The target is the nickel-binding C-terminal domain-containing protein of the NikR transcription factor family, from Pyrodictium.

Target sequence: MVVKTGVALPDHVYQQLLEVSRNMGYTSVSRAIRDAVELFIAFNRWWSHRGRVSGTLQLLAPKSNEALASSLQRLLSEYSDVVHSATLIIASPGYILYIIAVRGEGGRVKSLYKHLARLRGVLSIQAALLPSPEGGGASLAQPREDLRGERP

Starting binder: HEKRKYWSSEDGKVKGFIREVDGKIKRLLLRVTTKKDRTLNLIYDDEEGIPFEDLVEGLNLLYRVAPGLLTEENLKNMEKIMREIIEYARER

The predicted pose of the binder on its target:
């Protein structure tokens, strides 16, 4: 059984959808929309999760933004109960990738994500979160970077 | 010609690393242990060599986000190691 419904899209969004669909090899825009909606549903399933979650929040921002850094400091401190670790990666000129490993109450993590997404100067933000098993363990989802391989 | 330089606080909770190739700093690492015994990290890579001003800016950025996550002692140790790294880099 198929439900048929209409949507209204801004012209620039529709044009981007056409371009992306073509590049991905879709022969039907309807199939591309279906797949996009399925991804949206799957992504938001964890947003509805009431229990503990673990994973990462990834934030891309310009390197030289003092106000962003100050706001980030405040948020990381305020949400220190769910911030497991943070890594700042500078591998492209002028940009910083923030990788924030999180573990804790889903509502707190979602709140942190939303505040991060509103920060002025944020170019892109992504979340990769999974339901966390109950227990005393911390998340192991932080990026693998340590100084063991760099020491004598 | 490659050179590596390491820094560590006495308690090992602040660690720095620089990798140089032909007199150019191509990698900077700074790792700080947080109050919850986790990590706050800076990873700076530049195949062209990290300019001195950008190296300082990267270190200051990590330091700016650190308060609230670190003990006062580790924040002081972080400042000390950052100054040592900056002095080393300035002489390059």
């Amino acid at each position: 059984m198929v439900v048929k419904t209409g949507v209204a899209l801004p012209d620039h969004v529709y044009q981007q959808l056409l371009e992306v669909s073509r590049n991905m090899g879709y022969t039907s825009v309807s199939r591309a929309i279906r797949d996009a909606v399925e991804l949206f549903i799957a992504f938001n399933r964890w947003w509805s999760h009431r229990g503990r979650v673990s994973g990462t929040l990834q934030l891309l921002a310009p390197k030289s933004n003092e106000a962003l850094a100050s706001s980030l400091q405040r948020l990381l401190s305020e949400y220190s109960d769910v911030v497991h670790s943070a890594t700042l990666i500078i591998a492209s000129p002028g940009y910083i990738l923030y990788i924030i490993a999180v573990r804790g109450e889903g509502g707190r993590v979602k709140s942190l994500y939303k505040h991060l997404a509103r920060l002025r100067g944020v170019l892109s933000i992504q979340a990769a979160l999974l339901p966390s098993p109950e227990g005393g363990g911390a998340s192991l989802a932080q990026p693998r970077e340590d100084l063991r391989g760099e020491r004598p | 010609h490659e050179k590596r330089k390491y820094w560590s606080s006495e308690d090992g909770k602040v660690k720095g690393f620089i990798r140089e190739v032909d007199g150019k700093i191509k990698r900077l690492l700074l790792r700080v242990t947080t109050k919850k015994d986790r990590t706050l990290n800076l990873i700076y890579d530049d195949e062209e060599g990290i300019p001195f001003e950008d190296l300082v800016e990267g270190l200051n950025l990590l330091y700016r986000v650190a308060p609230g996550l670190l003990t006062e002692e580790n924040l002081k140790n972080m400042e000390k190691i950052m100054r040592e790294i900056i002095e080393y880099a300035r002489e390059r």

All structures and effects on binding described here come from computation, and none has been measured.

The first mutant changes R to N at binder position 38 and E to L at position 57, and it underperforms the starting baseline in silico. In the binder's fourth strand, N38 still hydrogen-bonds to target H84 and also reaches its backbone. In the binder's first helix, L57 rests against target K63 but cannot make the hydrogen bond that E57 offered target S64. Removing an acid near a lysine may be costly, although the two mutations cannot be judged separately.

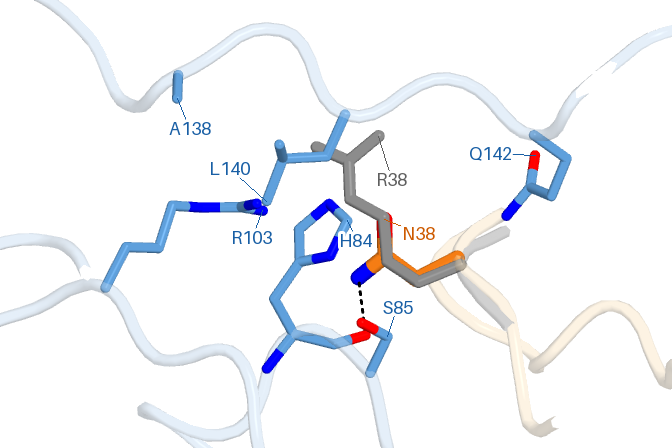
R to N at position 38 is shown near target H84 and S85, with the old side chain gray, the new one orange and target residues blue. Only one of the repeated predictions is pictured each time, with dashes for its possible hydrogen bonds; the text goes by what most predictions agree on, which may be fewer bonds.

Changing R to Y at position 27 and N to Q at position 41 is predicted to be harmless, and the baseline stays. R27, in the third strand, only grazed target E145, and Y27 has no lasting partner. Q41 preserves the fourth strand's backbone hydrogen bonds to target A86 and L88, as well as the hydrogen bond to target T87. Either amide seems able to serve this small polar neighbor.

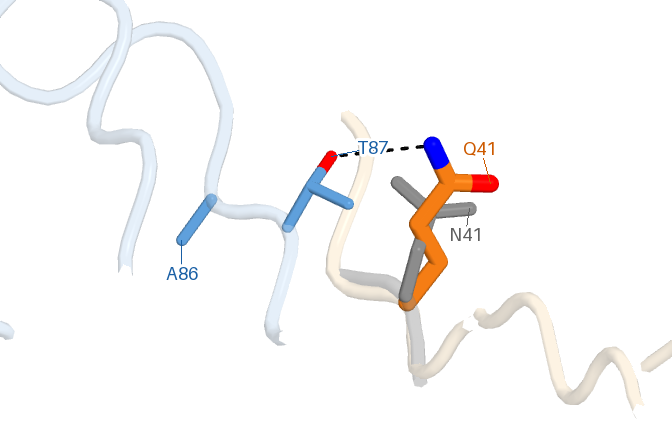
N to Q at position 41 is shown with target A86 and T87.

R to I at position 31, in the third strand, makes no appreciable predicted difference and is not kept. The arginine lay against L147 in the target's C-terminal tail, whereas the isoleucine makes no steady contact. Binder E57 also lets go of target S64, so neither interaction appears essential.

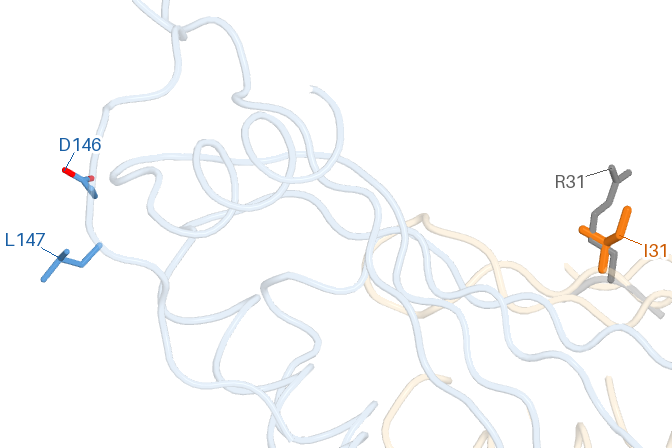
R to I at position 31 is shown with target D146 and L147.

A mutant combining I to L at position 43 with R to F at position 64 performs about like the baseline in silico, which leaves the baseline in place. L43 keeps the backbone bonds to target L88 and I90 but loses the side-chain contact with target T87 and I89. In the binder's helix, F64 gives up a salt bridge to target E66 and spreads across target A69, S70 and Q73. Gains and losses may cancel.

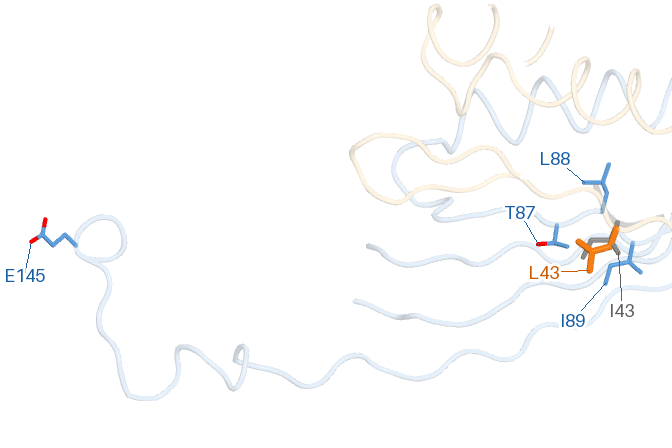
I to L at position 43 is shown with target T87, L88 and I89.

R to S at position 4, together with K to W at position 15, is predicted to be harmful. R4 in the first strand merely brushed target G149, and neither new residue holds a target contact. Farther away, binder Y44 loses its hydrogen bond to target K63, and binder R64 leaves target A69. The contacts at the mutated sites do not explain the decline.

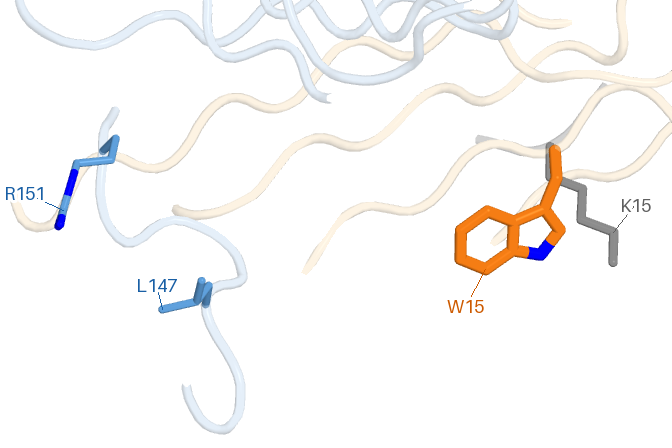
K to W at position 15 is shown with target L147 and R151.

The single mutation R to D at position 64 underperforms in silico. Arginine formed a salt bridge with target E66 and lay against target A69, while aspartate just reaches target Q73. Lost reach, a negative charge near E66 and aspartate's poor fit in helices could all contribute.

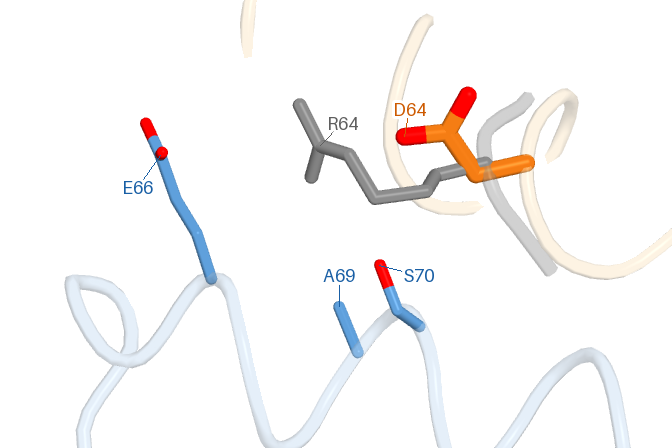
R to D at position 64 is shown with target E66, A69 and S70.

Pairing L to F at position 29 with Y to K at position 44 is predicted to be harmful. F29, in the third strand, loses the leucine's contact with target L147. K44, in the fourth, still touches target I90 but no longer hydrogen-bonds to target K63. It also brings a positive charge toward that lysine, plausibly a poor exchange for an aromatic ring.

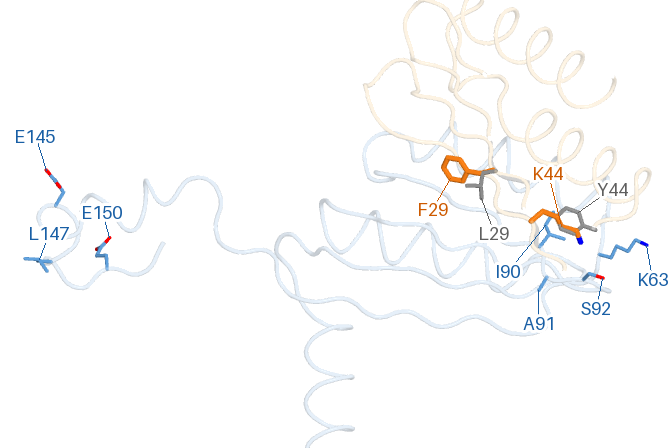
Y to K at position 44 and L to F at position 29 are shown with target K63, I90 and L147.

With R to N at position 4, the predicted effect is negligible and the baseline is retained. The faint contact with target G149 disappears, so the arginine seems dispensable. This hints that K to W at position 15 drove the earlier decline, though serine at position 4 was never tested alone.

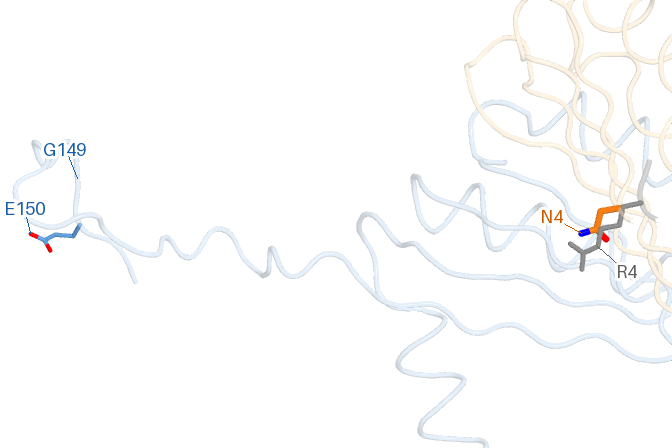
R to N at position 4 is shown with target G149 and E150.

L to Y at position 29 is predicted to be harmless and is not carried forward. As with position 31, contact with target L147 is lost without an evident cost. The target's tail appears to contribute little here.

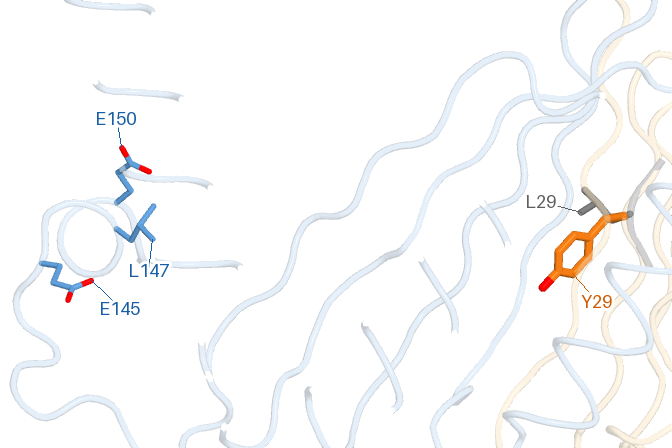
L to Y at position 29 is shown with target E145, L147 and E150.

The mutant with L to I at position 29 and Y to V at position 44 underperforms in silico. I29 has no steady contact, and V44 touches target I90 but cannot hydrogen-bond to target K63. Binder L42 also comes away from I90. Since position 29 tolerated tyrosine, suspicion falls on replacing Y44, although neither double mutant isolates that change.

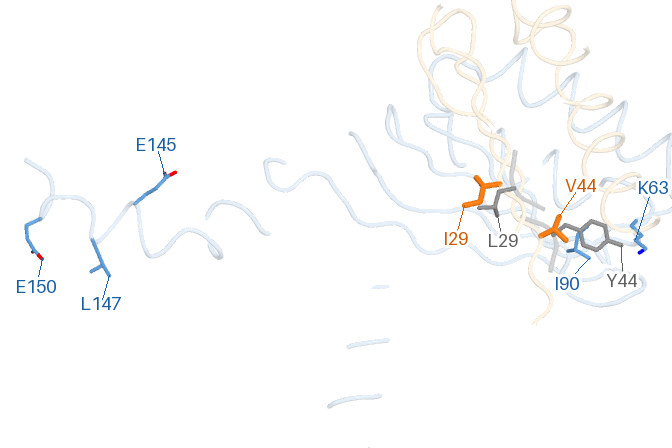
Y to V at position 44 and L to I at position 29 are shown with target K63, I90 and L147.

V to E at position 65, in the binder's helix, is predicted to be harmful. Valine lightly touched target A69, L72 and Q73, while glutamate presses against L72 and Q73 and hydrogen-bonds to the backbone of Q73. The closer contact probably fails to repay the cost of taking a charge out of water and setting it beside a leucine.

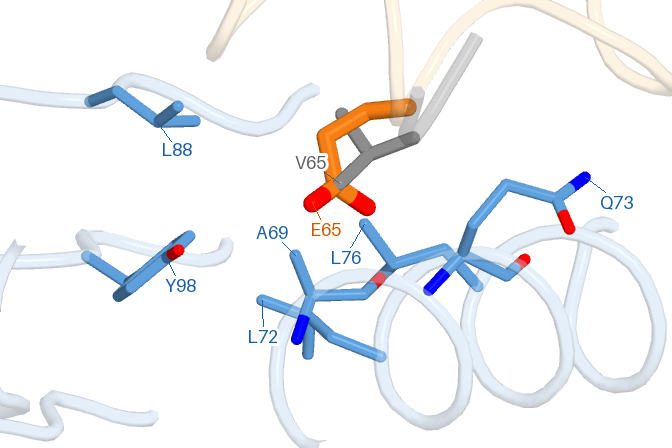
V to E at position 65 is shown with target A69, L72, Q73 and L76.

D to E at position 45 outperforms the baseline in silico, and this mutant takes its place. Both residues make the same backbone hydrogen bond to target I90. At the other end of the fourth strand, binder T39 gains a backbone bond to target H84 and binder R38 bonds to the backbone of target S80, while binder P67 loses its bond to target Q73. Glutamate suits strands better than aspartate does and may steady the pairing. The new T39 bond is not a sufficient explanation, because it also appeared in mutants that underperformed.

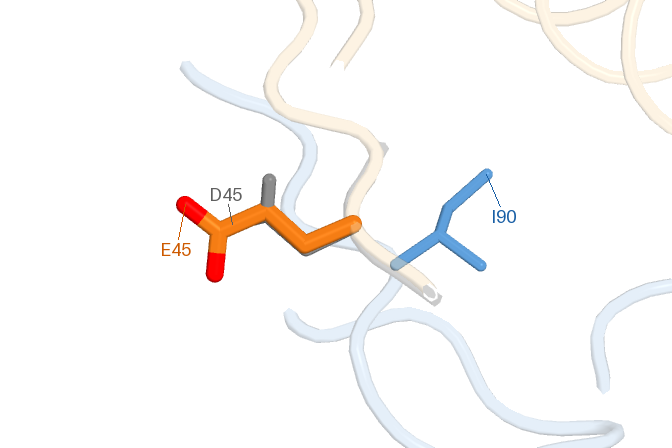
D to E at position 45 is shown with target I90.

R to I at position 38 is predicted to be helpful and joins the baseline. Arginine touched target S80 and H84 and hydrogen-bonded to the S80 backbone, whereas isoleucine nestles against target S80, V83 and S85. A branched, nonpolar side chain favors strand structure and can cover the valine, which may explain the gain. Binder K36 and L69 pick up contacts with target S80 and S77, respectively. Among the contacts lost is the bond from binder Y44 to target K63, so any value of that tyrosine probably extends beyond its hydroxyl.

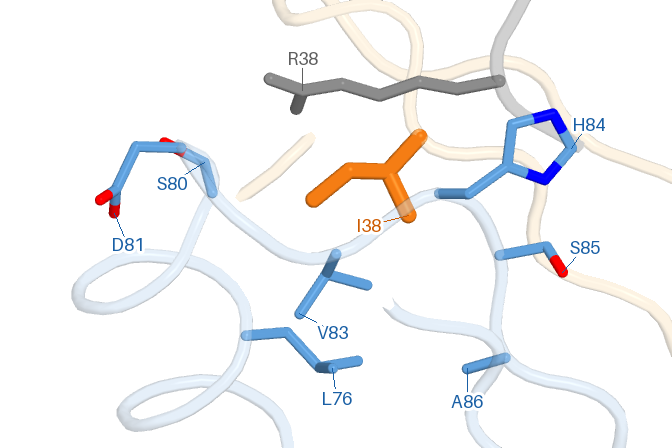
R to I at position 38 is shown with target S80, V83, H84 and S85.

Combining T to I at position 39 with P to S at position 67 outperforms the baseline in silico, and both mutations are carried forward. I39 keeps the backbone bonds to target H84 and A86, and S67 skims target Q73 just as proline did. Elsewhere, binder L40 returns to target A86, binder Y44 regains target K63, and the backbone of binder R64 bonds to target Q73. The benefit may come from a subtle resettling of the interface, and neither mutation can be credited alone.

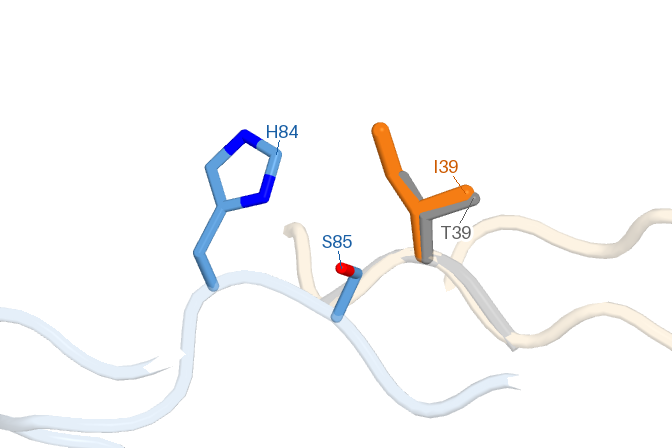
T to I at position 39 is shown with target H84 and S85.

R to E at position 64 is predicted to be harmless, leaving the baseline unchanged. By now this position bonds to target Q73 through its backbone, which glutamate does equally well. Negative charge is therefore not always penalized here. The earlier result with aspartate may reflect its shorter side chain, its weaker helix preference or the salt bridge present in that baseline.

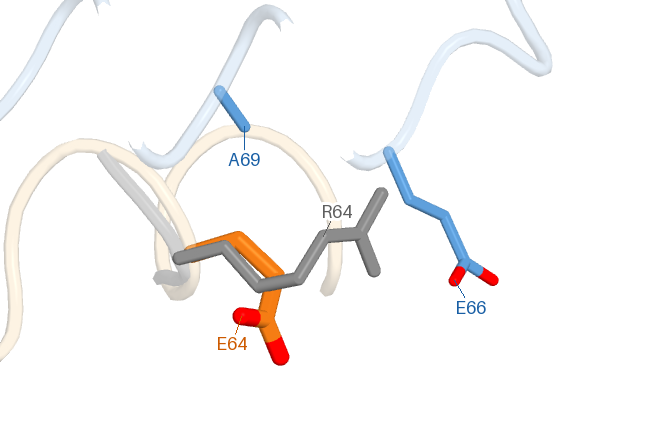
R to E at position 64 is shown with target E66 and A69.

For E to I at position 45, the computed outcome is essentially unchanged, and glutamate stays. The backbone bond to target I90 persists. Tolerance of such different side chains fits the idea that strand preference matters more here than charge.

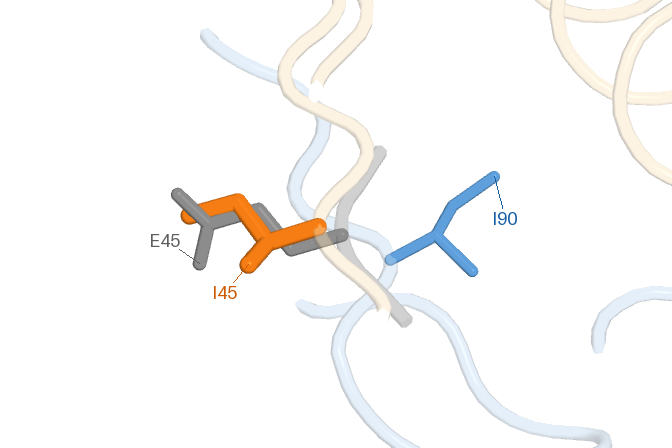
E to I at position 45 is shown with target I90.

L to E at position 42, combined with I to K at position 43, is predicted to be severely harmful. E42 still lies against target I90, putting an acid on a hydrophobic surface. K43 keeps the backbone bonds to target L88 and I90 but loses the side-chain contact with target T87 and I89, and binder N41 loses its hydrogen bond to T87. Leucine at position 43 shed the same side-chain contacts in a mutant that held level, so the new charges are the likelier cause, though their shares are unknown.

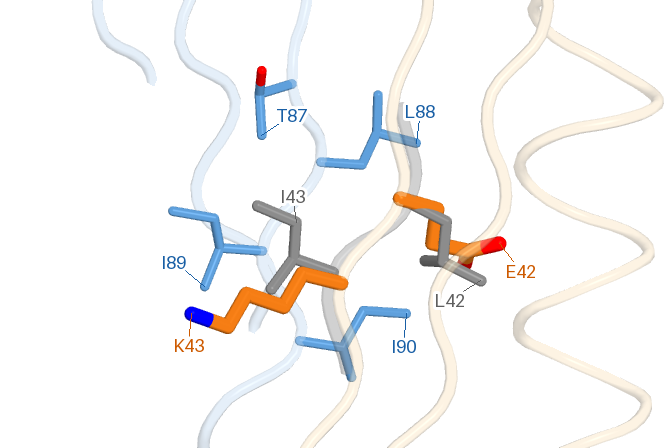
I to K at position 43 and L to E at position 42 are shown with target T87, L88, I89 and I90.

The best design carries R to I at position 38, T to I at position 39, D to E at position 45 and P to S at position 67. It outperforms the starting binder in silico by a wide margin, and its interface is predicted with confidence.

Final binder: HEKRKYWSSEDGKVKGFIREVDGKIKRLLLRVTTKKDIILNLIYEDEEGIPFEDLVEGLNLLYRVASGLLTEENLKNMEKIMREIIEYARER

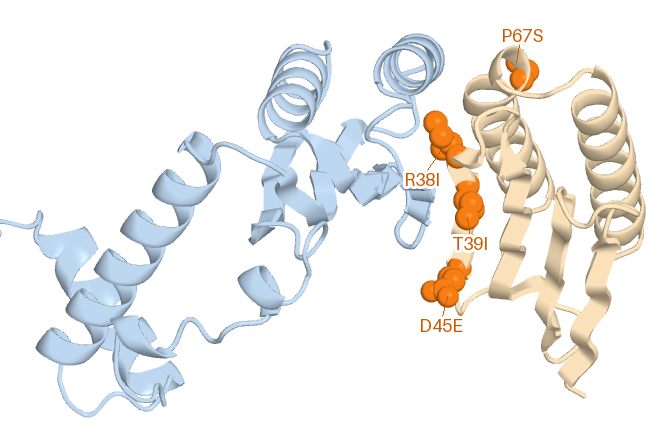
The final complex is shown with the target pale blue, the binder pale orange and the side chains that differ from the start as orange spheres.

The predictions favor a binder whose strand pairs with target H84 through I90, using the backbone at binder positions 39, 41, 43 and 45. Along that strand, they favor isoleucine at 38 against target V83, an amide at 41 beside target T87, hydrophobic residues at 42 and 43, and tyrosine at 44 between target I90 and K63. Position 45 does well with glutamate or isoleucine, while I39 and S67 are supported only as a pair.

On the binder's helical side, the modelled interface places acidic D54 and E57 against target K63, L61 against target L88 and I96, V65 against target A69 and L72, and L69 against target L76. Contacts with the target's tail appear optional. The predictions argue against aspartate at 45 or 64 and, above all, against charges in the nonpolar contacts at 65 or the 42 and 43 pair, even when the backbone hydrogen bonds survive.